Substitutions in a minibinder against a Piscinibacter SRPBCC domain-containing protein

The starting design was a 91-residue minibinder modelled against an SRPBCC domain-containing protein from Piscinibacter, possibly a single domain of it. All structures and binding outcomes here were computed, and none was checked by experiment.

Target sequence: MKDDVPPPVQRQVRVALPPARAFELFTRQMGRWWPFRGHSCFDAEACDVLFDGRVGGEVTELARDGRRMTWGVLVEWQPPDGFAMRWHPGLDAAEATLLRVRFTAAADGGTEVAIHHSGWEARGAAAAEKRDQYDQGWPAALAVFAGYAAQADTRAGLQEPLQ

Starting binder: GFGIKVDKKEFKKVQKKLRKLAKKLIKTKDPKKRKKILRKMAKIYVKFAKKEGFDNERDIQTLLAVMVVSDEDLEKVHLDLSLMVSELLNQ

Co-folded model of the target and the binder:
Amino acid sequence: MKDDVPPPVQRQVRVALPPARAFELFTRQMGRWWPFRGHSCFDAEACDVLFDGRVGGEVTELARDGRRMTWGVLVEWQPPDGFAMRWHPGLDAAEATLLRVRFTAAADGGTEVAIHHSGWEARGAAAAEKRDQYDQGWPAALAVFAGYAAQADTRAGLQEPLQ
Amino acid sequence: GFGIKVDKKEFKKVQKKLRKLAKKLIKTKDPKKRKKILRKMAKIYVKFAKKEGFDNERDIQTLLAVMVVSDEDLEKVHLDLSLMVSELLNQ
Repeated sequence: MKDDVPPPVQRQVRVALPPARAFELFTRQMGRWWPFRGHSCFDAEACDVLFDGRVGGEVTELARDGRRMTWGVLVEWQPPDGFAMRWHPGLDAAEATLLRVRFTAAADGGTEVAIHHSGWEARGAAAAEKRDQYDQGWPAALAVFAGYAAQADTRAGLQEPLQ
Repeated sequence: GFGIKVDKKEFKKVQKKLRKLAKKLIKTKDPKKRKKILRKMAKIYVKFAKKEGFDNERDIQTLLAVMVVSDEDLEKVHLDLSLMVSELLNQ
């Protein structure tokens, strides 16, 4: 244990949509693709995630019965290029890590969606364990997003309606 | 990772079966033959997912992502398989 803070989790996925669409699907439509089972405050009762899209806005998980739980607070909000948030689902804000997500245009008209998840020292003695849990989980979450984005691209060409 | 609960023995059996088909798919150029392989893979996977209690597309796609990111061959075909799974679920 060094001695060192655990390194950030850095993972990425490529999608065929342009950055503005990828950003919208990632944020405004997160409730449609996020893997709530096993990685949410309300688990089977979770039904949505809401972004209050501004610096200082909360990102909030909703349950079907109306309960709410914050995941944290946005510290950067720069559509369509990215966002960053203090990340502490189910924990006190003092334990927040930092999640940054960037949306970079690719030459082929698609988008690279990259996460950088750091600040693990805030989790104290559990820092290395939690960092490694997210390092194992982010690839699957990003793969789910990529599949959702591919479906949106196929059905509507450029944009799929929410309903 | 994400705490998805499935029969681990059956998960690995299905993953192995799909890996064999993925290797065949990667070597297949003919679009009609590729679609036939993808449909077979999707049917196998969706049947497994439903037996494990995953009954909506978001959860079914989540379990698929967990299965493919732990397998190099499946990861290569994930987007095509995900689209075929979605097609089967919307019939």

The binder lay across a target loop, W34 to H39, and the helical stretch from Q133 to T154. Its N-terminal F2 rested against target P35, H39 and G137. From binder helix 3, R58 hydrogen-bonded to the backbone of target G31, D59 formed a salt bridge with R37, and T62 sat on P35, while A65 and V69 covered the area around target A140. Helix 4 laid H78, L79, L83 and S86 along target A143 to Q151.

Binding was first evaluated for H78Y in helix 4, which was predicted to help. The histidine had rested on target A143. Tyrosine kept that contact and added a hydrogen bond to the A143 backbone, probably because its hydroxyl reached farther than the histidine ring could. This became the working design.

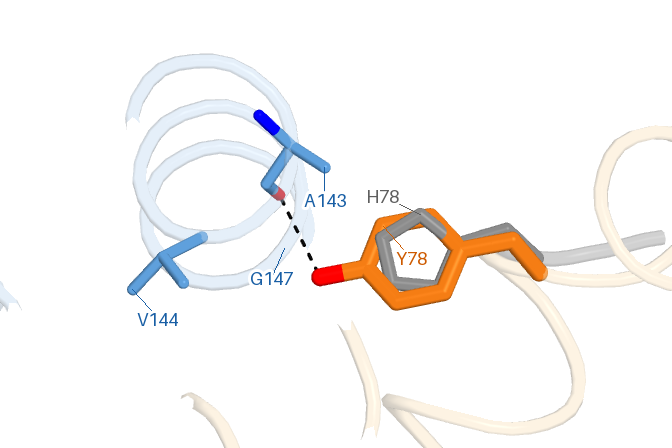
H78Y beside target A143, V144 and G147, with the old side chain in gray, the new one in orange and target residues in blue. These views use one predicted model apiece and draw its polar contacts as dashes; the text counts only contacts that most of the models share.

The next design carried Y78L, which greatly worsened predicted binding. Leucine still touched target A143 but could not hydrogen-bond to its backbone. Histidine had lacked that bond too, so the size of the drop suggested that a flat ring also mattered on this surface. Y78 stayed.

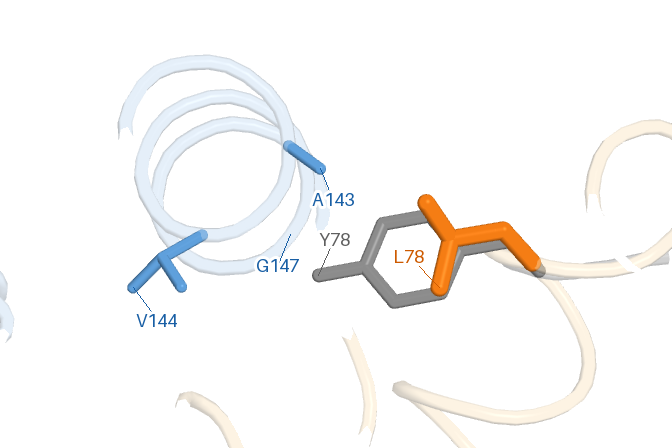
Y78L with target A143, V144 and G147.

When the binder underwent R58W in helix 3, the complex was expected to form much less readily. Arginine had bonded to the backbone of target G31 and lain against R32, W33 and F36, despite the like charge of target R64 nearby. With tryptophan, no reliable bound arrangement emerged. A rigid ring probably could not mimic the long, flexible reach of arginine, and R58 was retained.

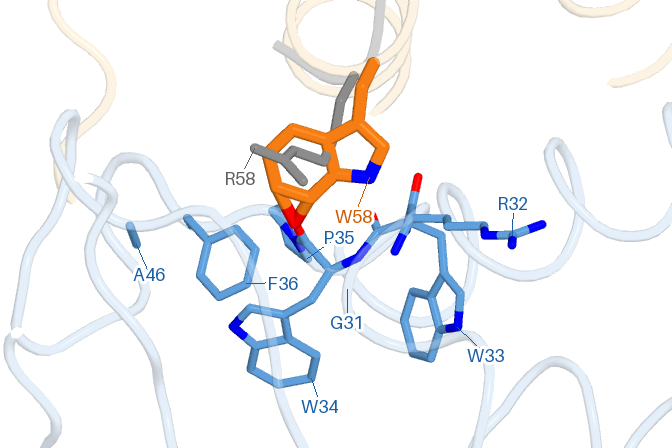
R58W among target G31, R32, W33, W34, P35, F36 and A46.

Evaluation of G53N, in the binder loop before helix 3, showed neither help nor harm to predicted binding. Glycine had only grazed target R37, whereas asparagine hydrogen-bonded to it through the binder backbone. The new side chain gained no contact of its own, and the substitution was not kept.

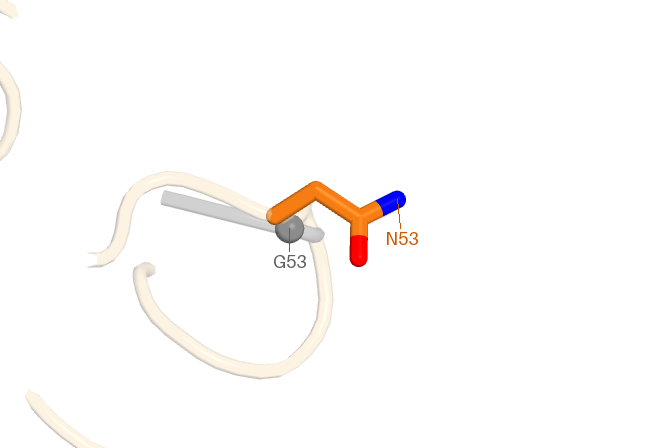
G53N, with no target residue near enough to be drawn.

D59Y, in helix 3, worsened modelled binding. Tyrosine lay against target P35 and R37 but gave up the aspartate's salt bridge with R37. Binder F54 also lost its contact with R37, E57 its hydrogen bond to Q151, and R58 its contact with W33. Extra nonpolar surface apparently did not repay the lost charge pair, so D59 remained.

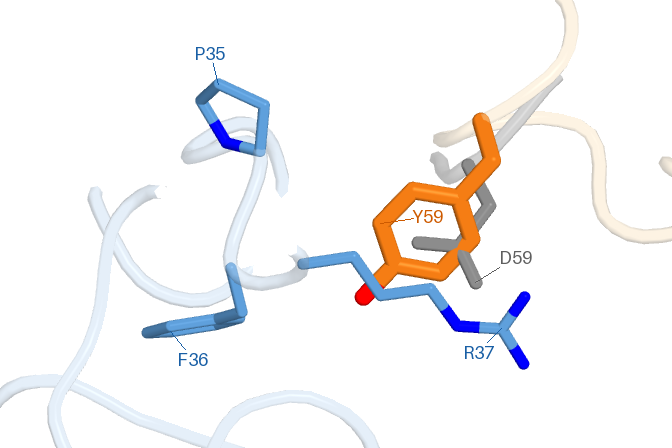
D59Y with target P35, F36 and R37.

With R58G, the complex was predicted to form far less readily. Glycine removed the side chain that had reached target G31 and its neighbours, and the binder again had no dependable placement. Glycine can also loosen a helix, but the failure of both a bulky and a minimal replacement pointed to arginine's own interactions. The working design was unchanged.

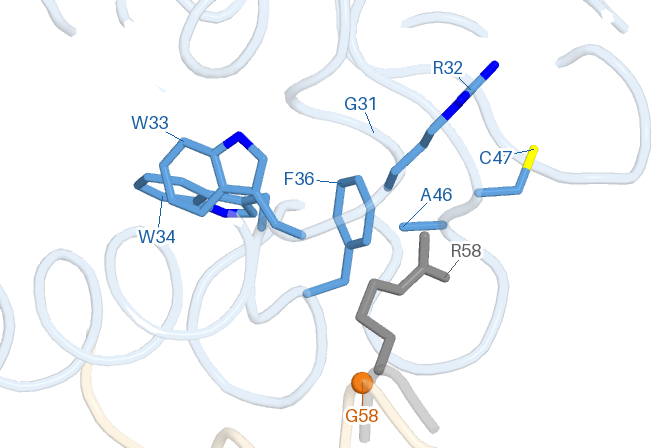
R58G with target G31, R32, W33, W34, F36, A46 and C47.

Binding was then computed for S82F in helix 4, which helped greatly. Serine had only brushed target G147 and Q151, while phenylalanine settled onto G147. A glycine leaves a shallow hollow on a helix face, and the ring plausibly filled it. Binder R58 no longer sat close to target R64 or touched W33, and E57 lost its bond to Q151. F82 joined Y78 in the working design.

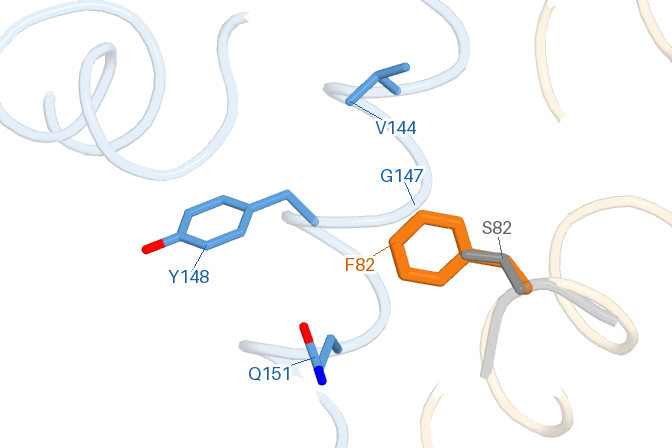
S82F with target V144, G147, Y148 and Q151.

G3K, in the binder's N-terminal loop, left predicted binding about where it was. A faint contact with target G38 gave way to an equally faint one with H39. The lysine seemed to find no partner for its charge and was not adopted.

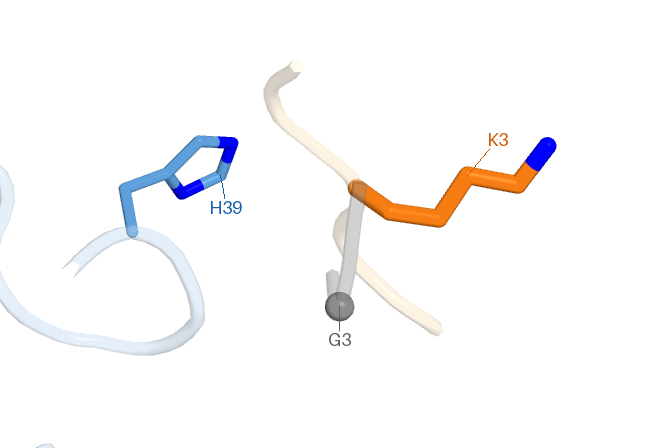
G3K near target H39, with the old binder laid onto the new pose.

After L83R in helix 4, the complex was expected to form about as readily as before. Leucine had rested on target A150 and Q151. Arginine merely skimmed T154, but binder L79 gained contact with A150, which may have compensated. The working design kept L83.

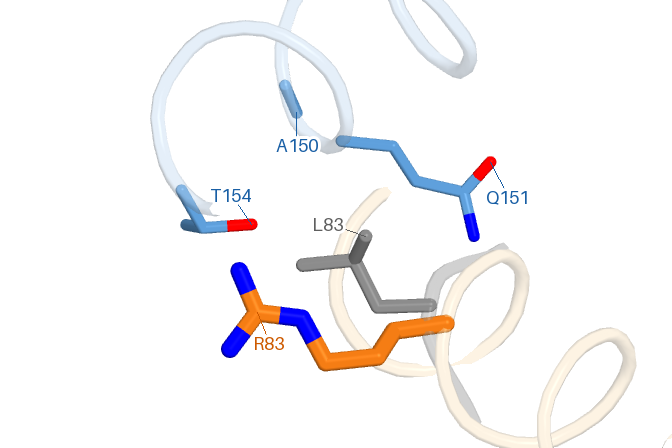
L83R with target A150, Q151 and T154.

D80E, also in helix 4, neither helped nor hurt computed binding. Neither acid made lasting contact with the target, so lengthening the side chain had little to act on. It was set aside.

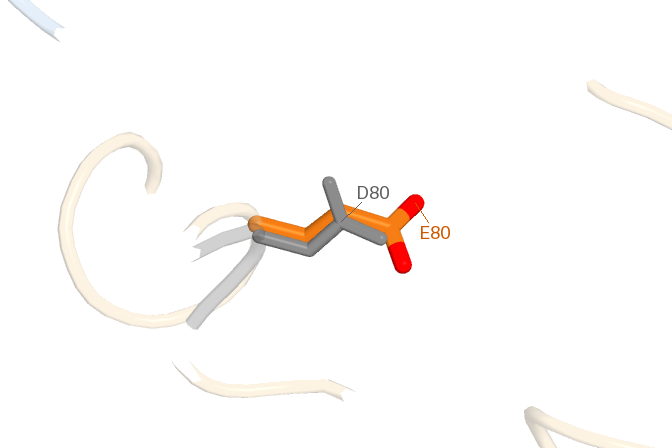
D80E, with no target residue within drawing distance.

The next design combined R58P and T62V in helix 3, which greatly worsened predicted binding. Proline lost the arginine's bond to target G31 and its contact with F36. Valine kept the threonine's contact with P35 and also reached V144. The earlier results at position 58 made the loss of arginine a likely cause, but T62V was never tested alone and its share remained unknown. Neither was kept.

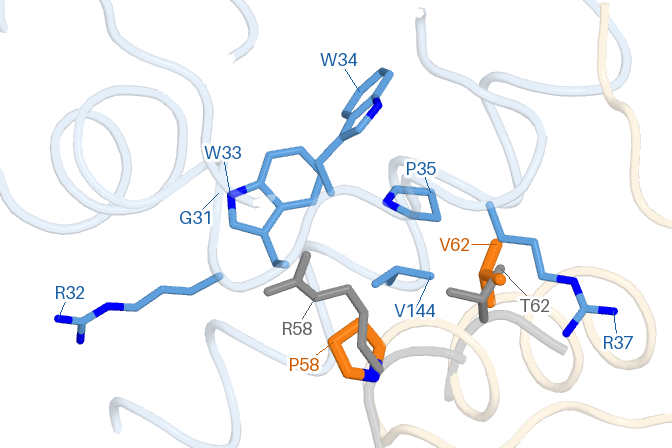
R58P and T62V with target G31, R32, W33, W34, P35, R37 and V144.

Given L83K, the binder was predicted to form its complex about as readily as the working design. Lysine gave up the leucine's contact with target A150 and only brushed Q151. Together with the arginine result, this suggested that position 83 contributed little and tolerated a long, charged side chain. L83 stayed.

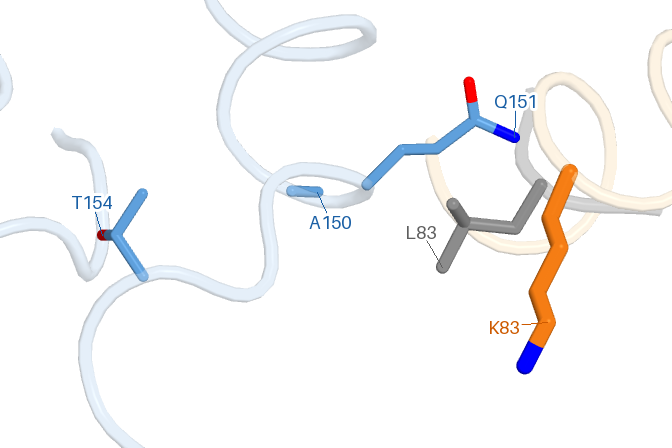
L83K with target A150, Q151 and T154.

Binding was evaluated for D59L, which was predicted to hurt it badly. Leucine still lay against target R37 but could not form the salt bridge, and a new contact between binder R58 and target R32 did not make up for it. Both uncharged replacements had now fared worse than aspartate, which supported a need for negative charge opposite R37. D59 was retained.

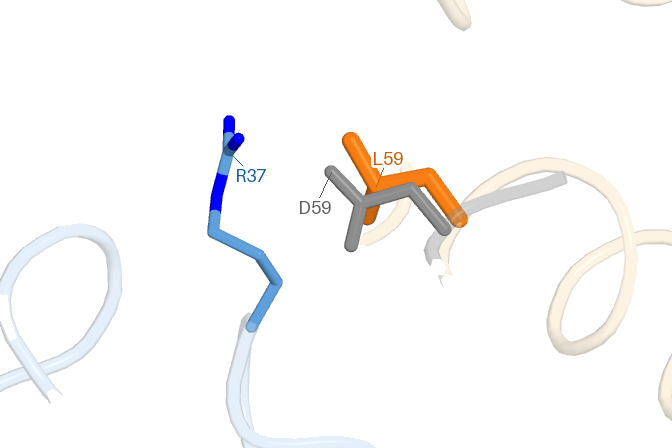
D59L beside target R37.

G3A left modelled binding essentially alone. Alanine grazed target G38 just as glycine had. As with lysine, a side chain here seemed to add nothing, and G3 remained.

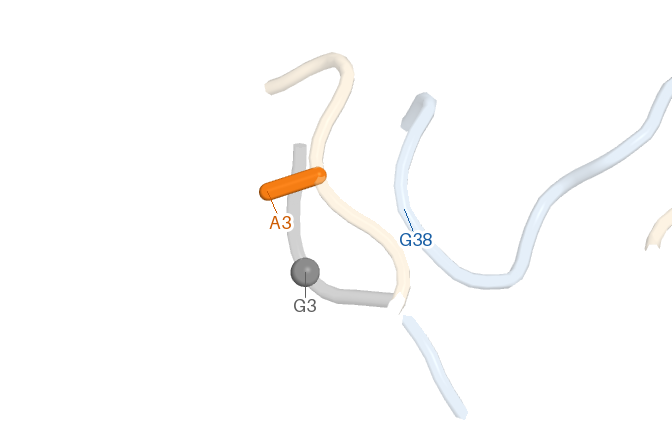
G3A beside target G38.

When the binder underwent V66Y in helix 3 together with L83R, the complex was expected to form more readily. Valine had scarcely reached target A140. Tyrosine lay against H39, G137 and A140 and hydrogen-bonded to H39, bridging the target's loop and helix. Binder F2 also gained contact with target W34 and Y134 and a backbone hydrogen bond with G38. R83 only skimmed A150 and T154, and binder L79 lost contact with A146. Because L83R alone had made little difference on the same background, the gain most likely came from Y66. Both substitutions entered the working design.

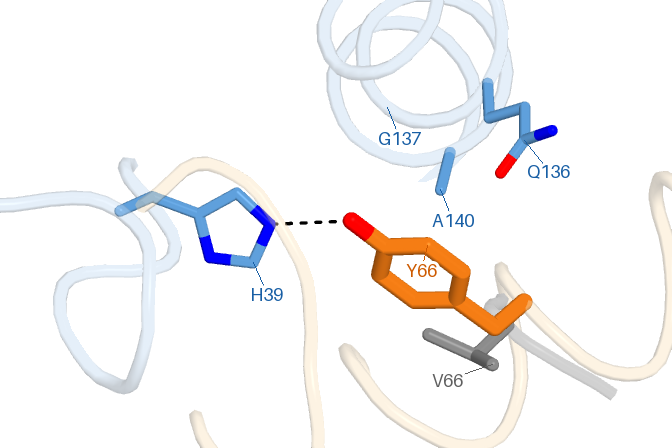
V66Y with target H39, Q136, G137 and A140.

F2L, in the N-terminal loop, hurt predicted binding. Phenylalanine had nestled among target W34, H39, Y134, G137 and W138, with its backbone bonded to G38. Leucine touched only Q133 and G137. Binder G3 also lost its backbone bond to H39, although I4 gained contact with R37. This largely aromatic pocket appeared to need a ring to hold the loop in place, so F2 stayed.

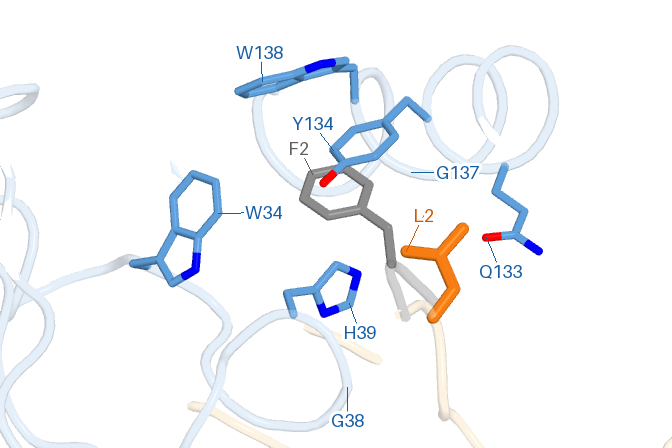
F2L among target W34, G38, H39, Q133, Y134, G137 and W138.

The best design overall carried V66Y, H78Y, S82F and L83R. Its predicted binding was far better than that of the start, and its interface was modelled with confidence.

Final binder: GFGIKVDKKEFKKVQKKLRKLAKKLIKTKDPKKRKKILRKMAKIYVKFAKKEGFDNERDIQTLLAYMVVSDEDLEKVYLDLFRMVSELLNQ

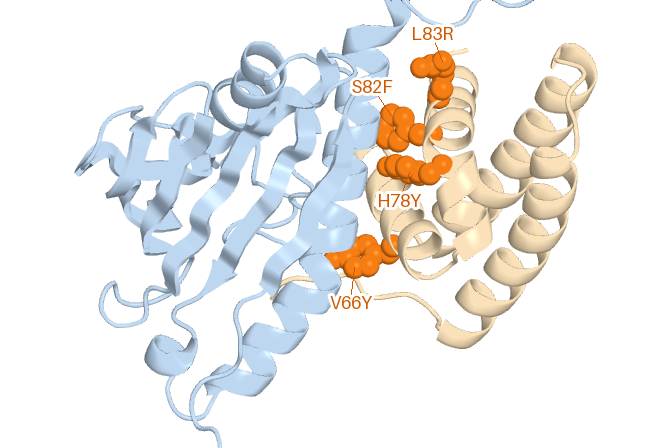
The whole final complex, with the target in pale blue, the binder in pale orange and the side chains that differ from the start as orange spheres.

For this target, the predictions favored polar anchors at the loop and aromatic rings along the helix. The anchors were binder R58, reaching the backbone of target G31 and W34, and D59, pairing with target R37. The rings were binder F2 in the pocket around target W34 and Y134, Y66 between H39 and A140, Y78 on A143, and F82 over G147. The target's alanines and glycines seemed to leave room for flat side chains, and both tyrosines added a hydrogen bond. Binder positions 3, 53, 80 and 83 tolerated the changes tried without benefiting. The predictions argued against replacing R58, removing the charge at 59, or trading the rings at 2 and 78 for leucine.